The target is a bacterial type II toxin-antitoxin system YhaV family toxin.

Target sequence: MINGWKIFAHPLFLEQVEELMTQVEQLRQKNPKDYKKKNATKRLAAIAKLAFEVIPQDPTRHEYRQGNTLGNDYKHWFRAKFFQQYRLFFRYHQESKIILLAWVNDEDSLNRSQVRRVF

Starting nanobody, numbered sequentially rather than by an antibody scheme: QVQLQESGGGLVQAGGSLRLSCAVSGSVSILIGTGWYRQAPGKQREFVASITTLGRSIYRDSVKGRFTISRDNAKNTVYLQMNSLKPEDTAVYYCNADLLRLSSSDPFADYWGQGTQVTVSS

The two are predicted to dock like this:
């Protein structure tokens, strides 16, 4: 539990994190001094900070409410933005103190197949 | 403060096997991956294998099919099973852990063990 919240992860989120961890380790293996500047490494750090520090501080923040980005069918999902184009989607339930981390999306790669796998 | 303790090195004949262990202990924020590097005399340290916290393995091409990396989450220990050993595998093998520390301005850090000698005789 973090800040009183139980953190759960959807299998899609775990798959994305595993892929990203693998990319970071490959980059570090190739160039241990420069890998921290690479996009994959920065994304992993941002996702981890959002998921395990920032969101659990207060998942109810107004800035997490999405407009019509995914359409009306997905209004109940919240998202934390990072690096202008990436979004970490999650839900929370106040009474049970549960946060569910669902997936990360790149604004340029938004498509219905990724959304359909979560929803 | 993270500590890595290697074990399992030694002397073995070509074609033989060894199993290395690396126990990870201490205060750890987020462990990204744990793995093995090796260094022969007069050579630069080179990557051998690593495993991510979620279980995906990465291998140097020259060891694929001969070496298997695995993880015991309960013991926080990573193993390197080395089969079909060759004299070219002779080196000091170092355990390495890659960490993400959320409250640091330089969040990525790695830690190294002291190394364990592997010697493969012909």
């Amino acid at each position: 539990m973090i800040n009183g919240w139980k953190i759960f992860a959807h299998p899609l989120f775990l798959e994305q994190v595993e892929e990203l961890m693998t990319q970071v380790e490959q980059l570090r293996q190739k160039n241990p001094k420069d890998y921290k500047k690479k996009n994959a490494t920065k994304r992993l750090a941002a996702i981890a900070k959002l998921a395990f520090e920032v969101i659990p501080q207060d998942p109810t923040r107004h800035e997490y409410r999405q407009g019509n980005t995914l359409g009306n069918d997905y209004k109940h999902w919240f998202r934390a933005k990072f690096f202008q184009q990436y979004r970490l989607f999650f839900r929370y339930h106040q009474e049970s103190k549960i946060i569910l981390l669902a997936w990360v999306n790149d604004e340029d790669s938004l498509n219905r197949s990724q959304v359909r796998r979560v929803f | 403060q993270v500590q890595l303790q290697e074990s399992g090195g030694g002397l073995v004949q070509a074609g033989g096997s060894l199993r290395l262990s690396c126990a990870v202990s201490g205060s750890v924020s987020i462990l990204i991956g744990t793995g093995w590097y090796r260094q022969a005399p007069g050579k630069q340290r080179e990557f051998v294998a690593s495993i991510t916290t979620l279980g995906r393995s990465i291998y140097r091409d020259s060891v694929k099919g001969r070496f298997t990396i695995s993880r015991d989450n309960a013991k926080n220990t990573v193993y390197l099973q080395m089969n079909s050993l060759k004299p070219e595998d002779t080196a000091v093998y170092y355990c390495n852990a890659d960490l993400l520390r959320l409250s640091s301005s330089d969040p990525f850090a790695d830690y190294w063990g002291q190394g364990t000698q592997v010697t493969v005789s012909s």

All structures and outcomes here are in silico predictions, based on a model's assessment of the interface rather than on measurement.

The first candidate changes the binder's isoleucine 58 to phenylalanine, in CDR2, and is a poorer predicted binder. Isoleucine rests against the target's Thr22, whereas with phenylalanine the model cannot place the nanobody reliably. A rigid ring may be too bulky here. The starting sequence remains the working design.

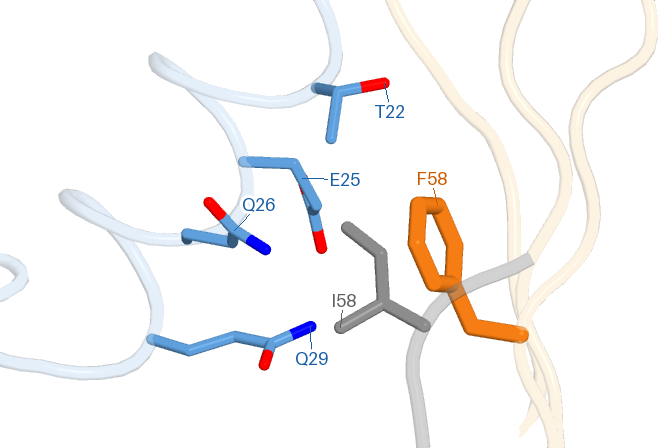
Isoleucine 58 to phenylalanine near the target's Thr22, Glu25, Gln26 and Gln29, with the old side chain gray, the new one orange and target residues blue. Here and below, any dashes link polar atoms that lie close in one sampled model; the text follows the consensus of the predictions, so the two can differ.

Next come glycine 55 to histidine in CDR2 and aspartate 110 to tyrosine in CDR3. Together they underperform badly in silico. Gly55 only grazes the target's Glu18, while Asp110 forms a salt bridge with its Arg28. The variant has no dependable pose, and either the added bulk or the lost charge pair could be responsible.

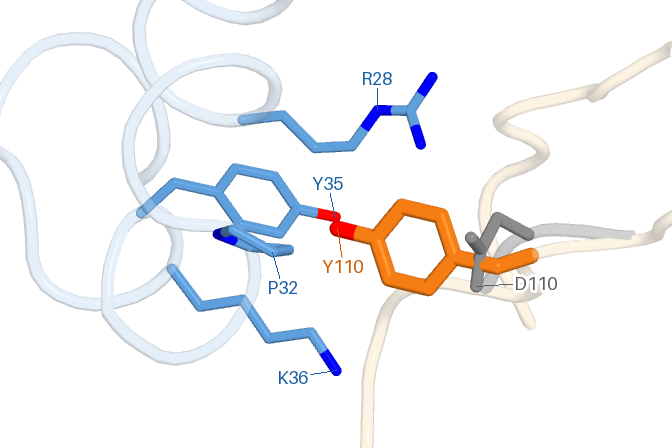
Aspartate 110 to tyrosine, overlaid on the earlier pose, near the target's Arg28, Tyr35 and Lys36.

Changing aspartate 98 to leucine, in CDR3, gives a far better predicted binder. The aspartate forms a salt bridge with the target's Arg28 but also sits close to its negatively charged Glu25. Leucine keeps the packing against Arg28 and carries no charge, so relief from repulsion probably outweighs the lost bridge. This becomes the working design.

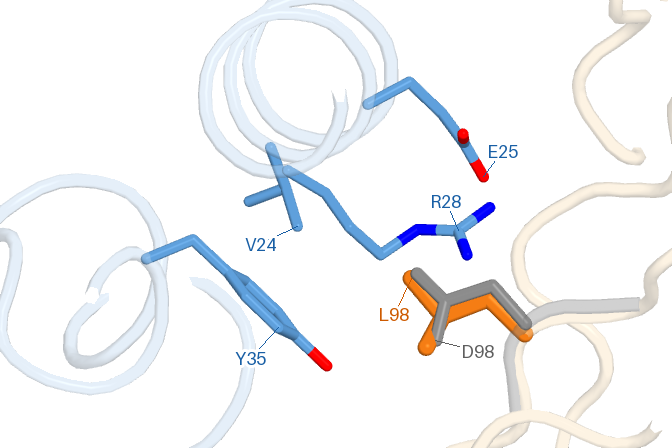
Aspartate 98 to leucine beside the target's Glu25, Arg28 and Tyr35.

Serine 103 to aspartate, also in CDR3, is predicted to be tolerated, without benefit. Serine just brushes the target's Glu53, and aspartate makes no lasting contact, which suggests a peripheral position. Serine stays.

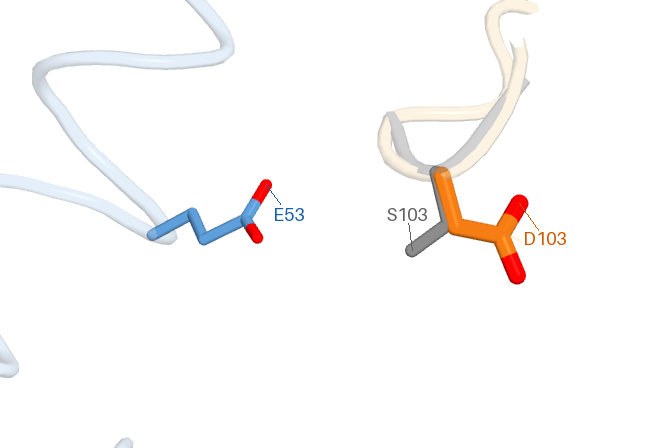
Serine 103 to aspartate near the target's Glu53.

One residue earlier, leucine 102 to aspartate is predicted to be severely damaging. Leucine lies against the target's Ala48, Lys49 and Phe52, and its backbone hydrogen-bonds to Lys49. With aspartate the pose becomes uncertain. A carboxylate is costly to strip of water and probably suits this largely nonpolar patch poorly, despite the nearby lysine.

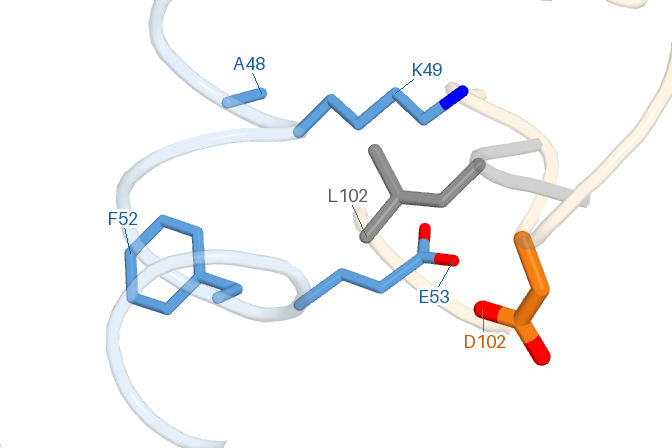
Leucine 102 to aspartate by the target's Ala48, Lys49, Phe52 and Glu53.

The next candidate combines isoleucine 32 to proline in CDR1 with threonine 52 to serine in CDR2, and is inferior by the score. Proline retains isoleucine's contacts with the target's Met21 and Leu44. Serine still meets Met21 but loses threonine's hydrogen bond to the target's Glu18, and the binder's Leu102 stops packing against the target's Lys49. New hydrogen bonds elsewhere apparently do not compensate, and neither change can be singled out.

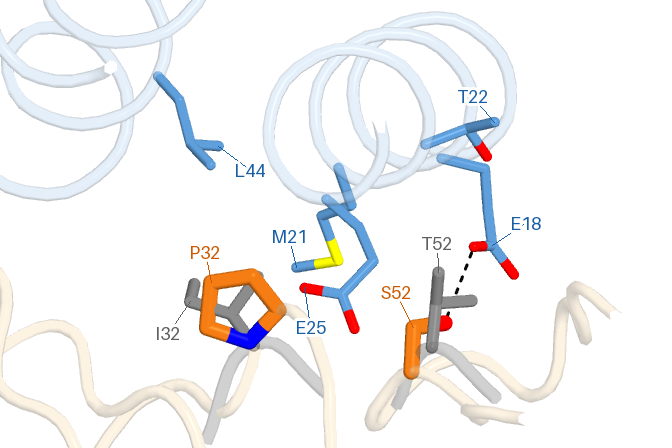
Isoleucine 32 to proline and threonine 52 to serine near the target's Glu18, Met21 and Leu44.

Isoleucine 32 to methionine, on its own, is expected to hurt. Both side chains touch the target's Met21 and Leu44, and the binder even gains polar contacts elsewhere, so the contacts do not explain the loss. A long, flexible chain may fit less well than a compact, branched one.

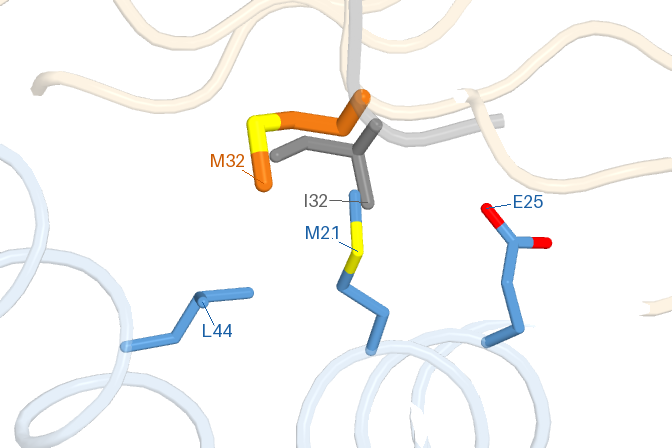
Isoleucine 32 to methionine by the target's Met21, Glu25 and Leu44.

In CDR2, threonine 52 to lysine with leucine 54 to histidine makes a much poorer predicted binder. Both original residues contact the target's Glu18 and Met21, and the model finds no convincing placement for the variant. Lysine might complement the glutamate, but its length and charge may be awkward against methionine. The histidine could also contribute.

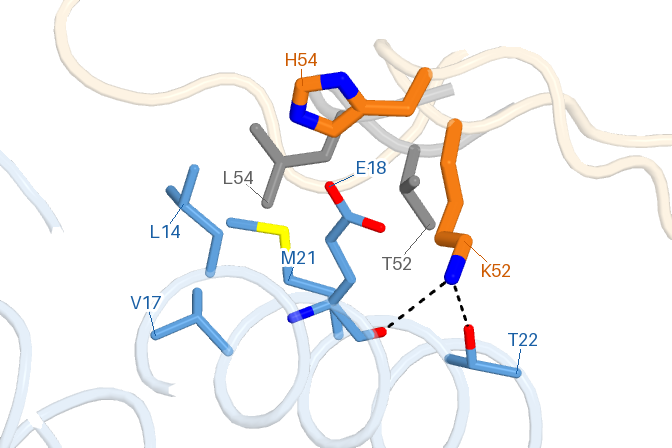
Threonine 52 to lysine and leucine 54 to histidine near the target's Leu14, Val17, Glu18 and Met21.

Threonine 52 to histidine also underperforms in silico. The ring packs against the target's Glu18 and Met21 but loses the hydrogen bond to Glu18. The binder's Arg56 loses its backbone bond to that glutamate, and its Ile58 leaves the target's Thr22, suggesting that the ring displaces the loop. The working design still carries only Leu98 as a change.

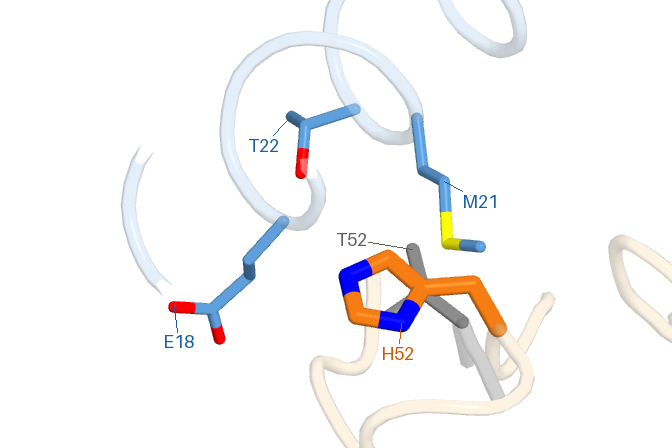
Threonine 52 to histidine by the target's Glu18, Met21 and Thr22.

Isoleucine 32 to valine, paired with phenylalanine 108 to tyrosine in CDR3, is predicted to be advantageous. Valine preserves the packing on the target's Met21 and Leu44. Tyrosine gives up Leu44 but keeps phenylalanine's contacts with the target's Tyr35, Thr41 and Ala45 and the backbone bond to Lys36. It also adds hydrogen bonds to the backbone of Thr41 and Ala45. Its hydroxyl is a plausible source of the gain, though valine may share the credit. Both changes enter the working design.

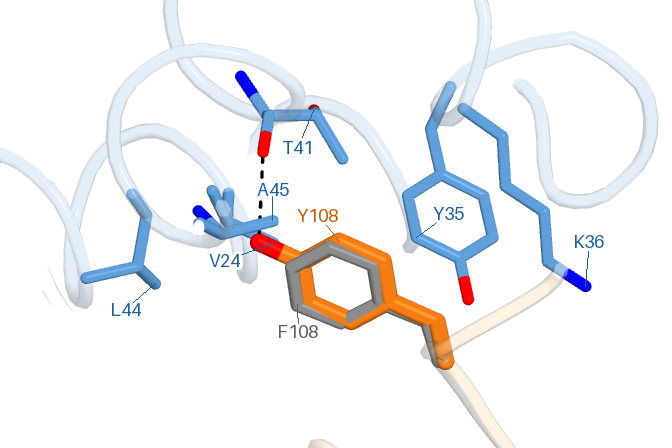
Phenylalanine 108 to tyrosine among the target's Tyr35, Lys36, Thr41, Leu44 and Ala45.

Threonine 52 to isoleucine with proline 107 to tyrosine, in CDR3, leaves the prediction essentially unchanged. Threonine now touches only the target's Met21, while isoleucine also reaches Thr22 and Glu25. Tyrosine lies against the target's Ala45 and Lys49, where proline hardly reaches Ala45. More contact need not mean better predicted binding, although opposing effects could be cancelling here. Neither change is kept.

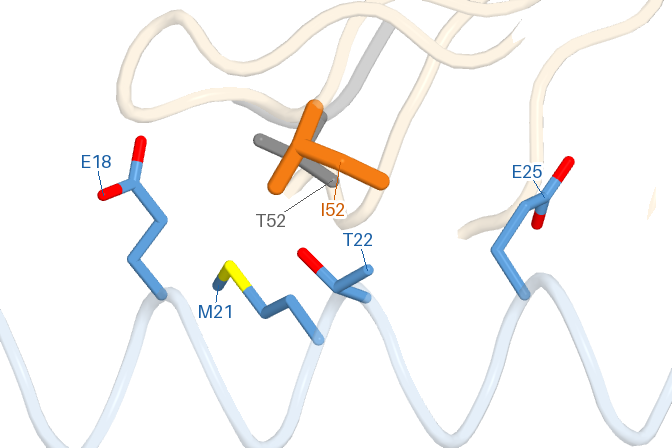
Threonine 52 to isoleucine near the target's Glu18, Met21, Thr22 and Glu25.

Leucine 102 to phenylalanine proves inferior by the score. The ring meets the same target residues as leucine does in this design: Ala48, Lys49, Phe52 and Glu53. However, the binder's Tyr108 loses contact with the target's Tyr35, so accommodating the ring may shift CDR3.

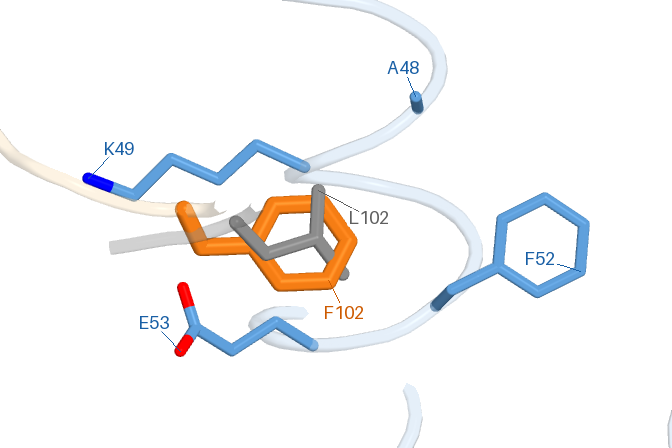
Leucine 102 to phenylalanine against the target's Ala48, Lys49, Phe52 and Glu53.

Leucine 102 to glycine is likewise expected to hurt. Without a side chain, only a faint contact with the target's Glu53 remains, and the binder's Tyr108 again parts from the target's Tyr35. Taken with aspartate and phenylalanine, this suggests that the patch needs a medium-sized nonpolar group.

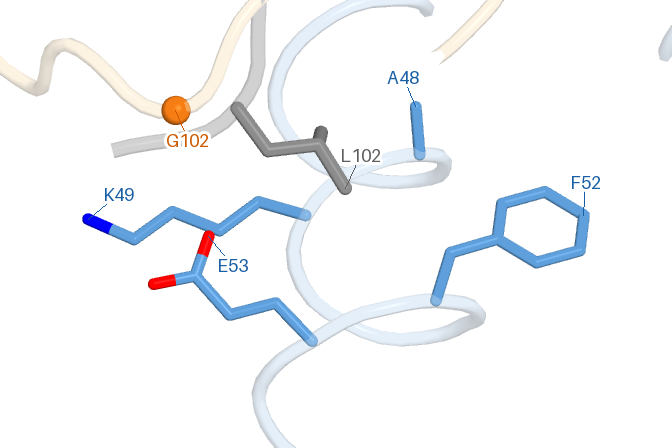
Leucine 102 to glycine by the target's Ala48, Lys49, Phe52 and Glu53.

With leucine 54 to phenylalanine, the candidate performs about equally in silico. The ring keeps leucine's contacts with the target's Val17, Glu18 and Met21 and extends to Leu14. Meanwhile the binder's Arg56 loses its backbone bond to Glu18 and its Ile58 comes off the target's Thr22, perhaps offsetting that gain. The working design keeps leucine.

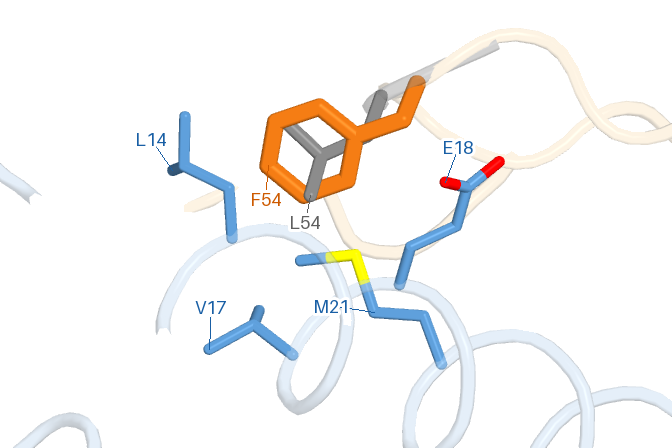
Leucine 54 to phenylalanine near the target's Leu14, Val17, Glu18 and Met21.

Threonine 52 to serine together with tyrosine 108 to phenylalanine yields a poorer predicted binder. Serine trades packing on the target's Met21 for a hydrogen bond to Glu18. Phenylalanine regains the target's Leu44 but loses the bonds to the backbone of Thr41 and Ala45. This fits a useful role for the tyrosine hydroxyl without isolating it, since serine also appeared in an earlier unfavorable pair.

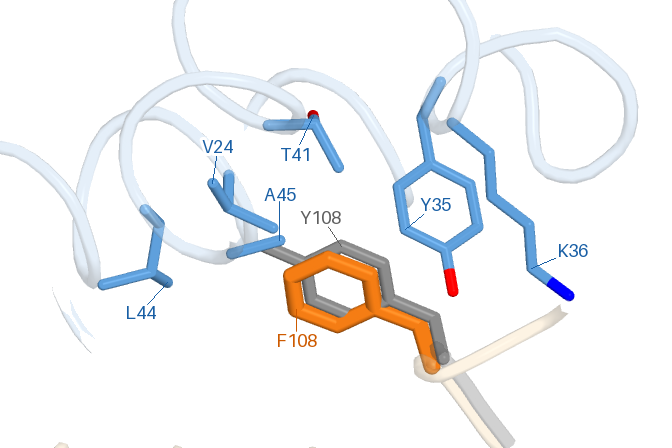
Tyrosine 108 to phenylalanine among the target's Tyr35, Lys36, Thr41, Leu44 and Ala45.

Another candidate takes glycine 33 to alanine in CDR1, with threonine 53 to lysine and leucine 54 to arginine in CDR2. It outperforms the working design in silico. Alanine packs against the target's Glu25, which glycine scarcely reaches, and the binder's Ser50 and Ile58 now engage that glutamate too, Ser50 through a hydrogen bond. Position 53 stays marginal, grazing the target's Glu18 instead of Met21. Arginine leaves the target's Val17 and Met21 and lies along Leu14 and Glu18, while the binder's Arg56 loses its salt bridge and backbone bond to Glu18. Added positive charge may suit this acidic helix, but neither new basic residue forms a salt bridge, and the credit cannot be divided. All three changes are kept.

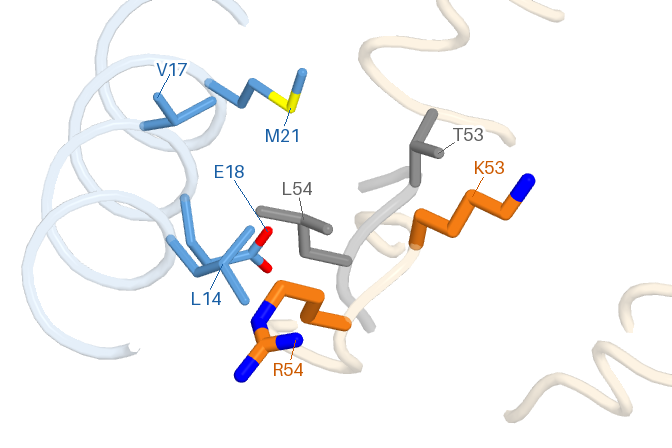
Threonine 53 to lysine and leucine 54 to arginine near the target's Leu14, Val17, Glu18 and Met21.

That candidate is the best overall, a far better predicted binder than the start, with a confidently modelled interface. It carries Val32, Ala33, Lys53, Arg54, Leu98 and Tyr108.

Final sequence: QVQLQESGGGLVQAGGSLRLSCAVSGSVSILVATGWYRQAPGKQREFVASITKRGRSIYRDSVKGRFTISRDNAKNTVYLQMNSLKPEDTAVYYCNALLLRLSSSDPYADYWGQGTQVTVSS

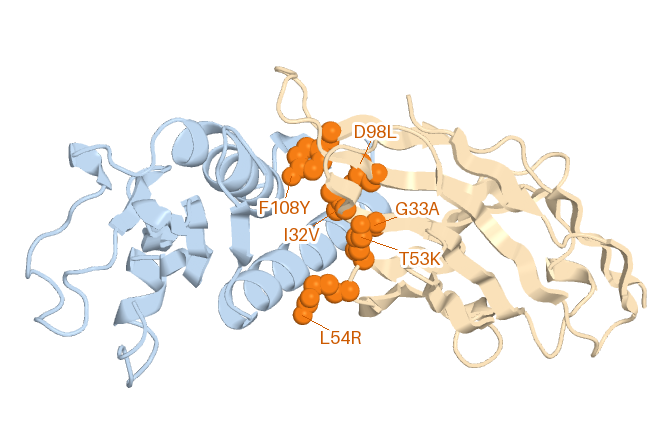
The final complex, with the target pale blue, the binder pale orange and side chains that differ from the start shown as orange spheres.

For this target, the predictions favor a CDR3 that covers the helical surface with well-fitted, mostly nonpolar side chains. The clearest lessons are leucine at binder position 98, against the target's Arg28 and uncharged near Glu25, and leucine at 102, against its Ala48, Lys49 and Phe52. Tyrosine at 108 appears useful for combining packing with hydrogen bonds to the target's backbone. The binder's Asn96, Leu100 and Asp106 contact the target's Arg28, Ala45 and Lys36 respectively, but remain untested.

Around the target's Met21 and Thr22, the predictions favor compact, branched residues: valine or isoleucine at binder position 32, threonine or possibly isoleucine at 52, and isoleucine at 58. Position 54 accepts larger side chains, and the best design pairs basic residues at 53 and 54 with alanine at 33. The predictions argue against aspartate at 98 or 102, glycine or phenylalanine at 102, methionine at 32, histidine at 52 and phenylalanine at 58.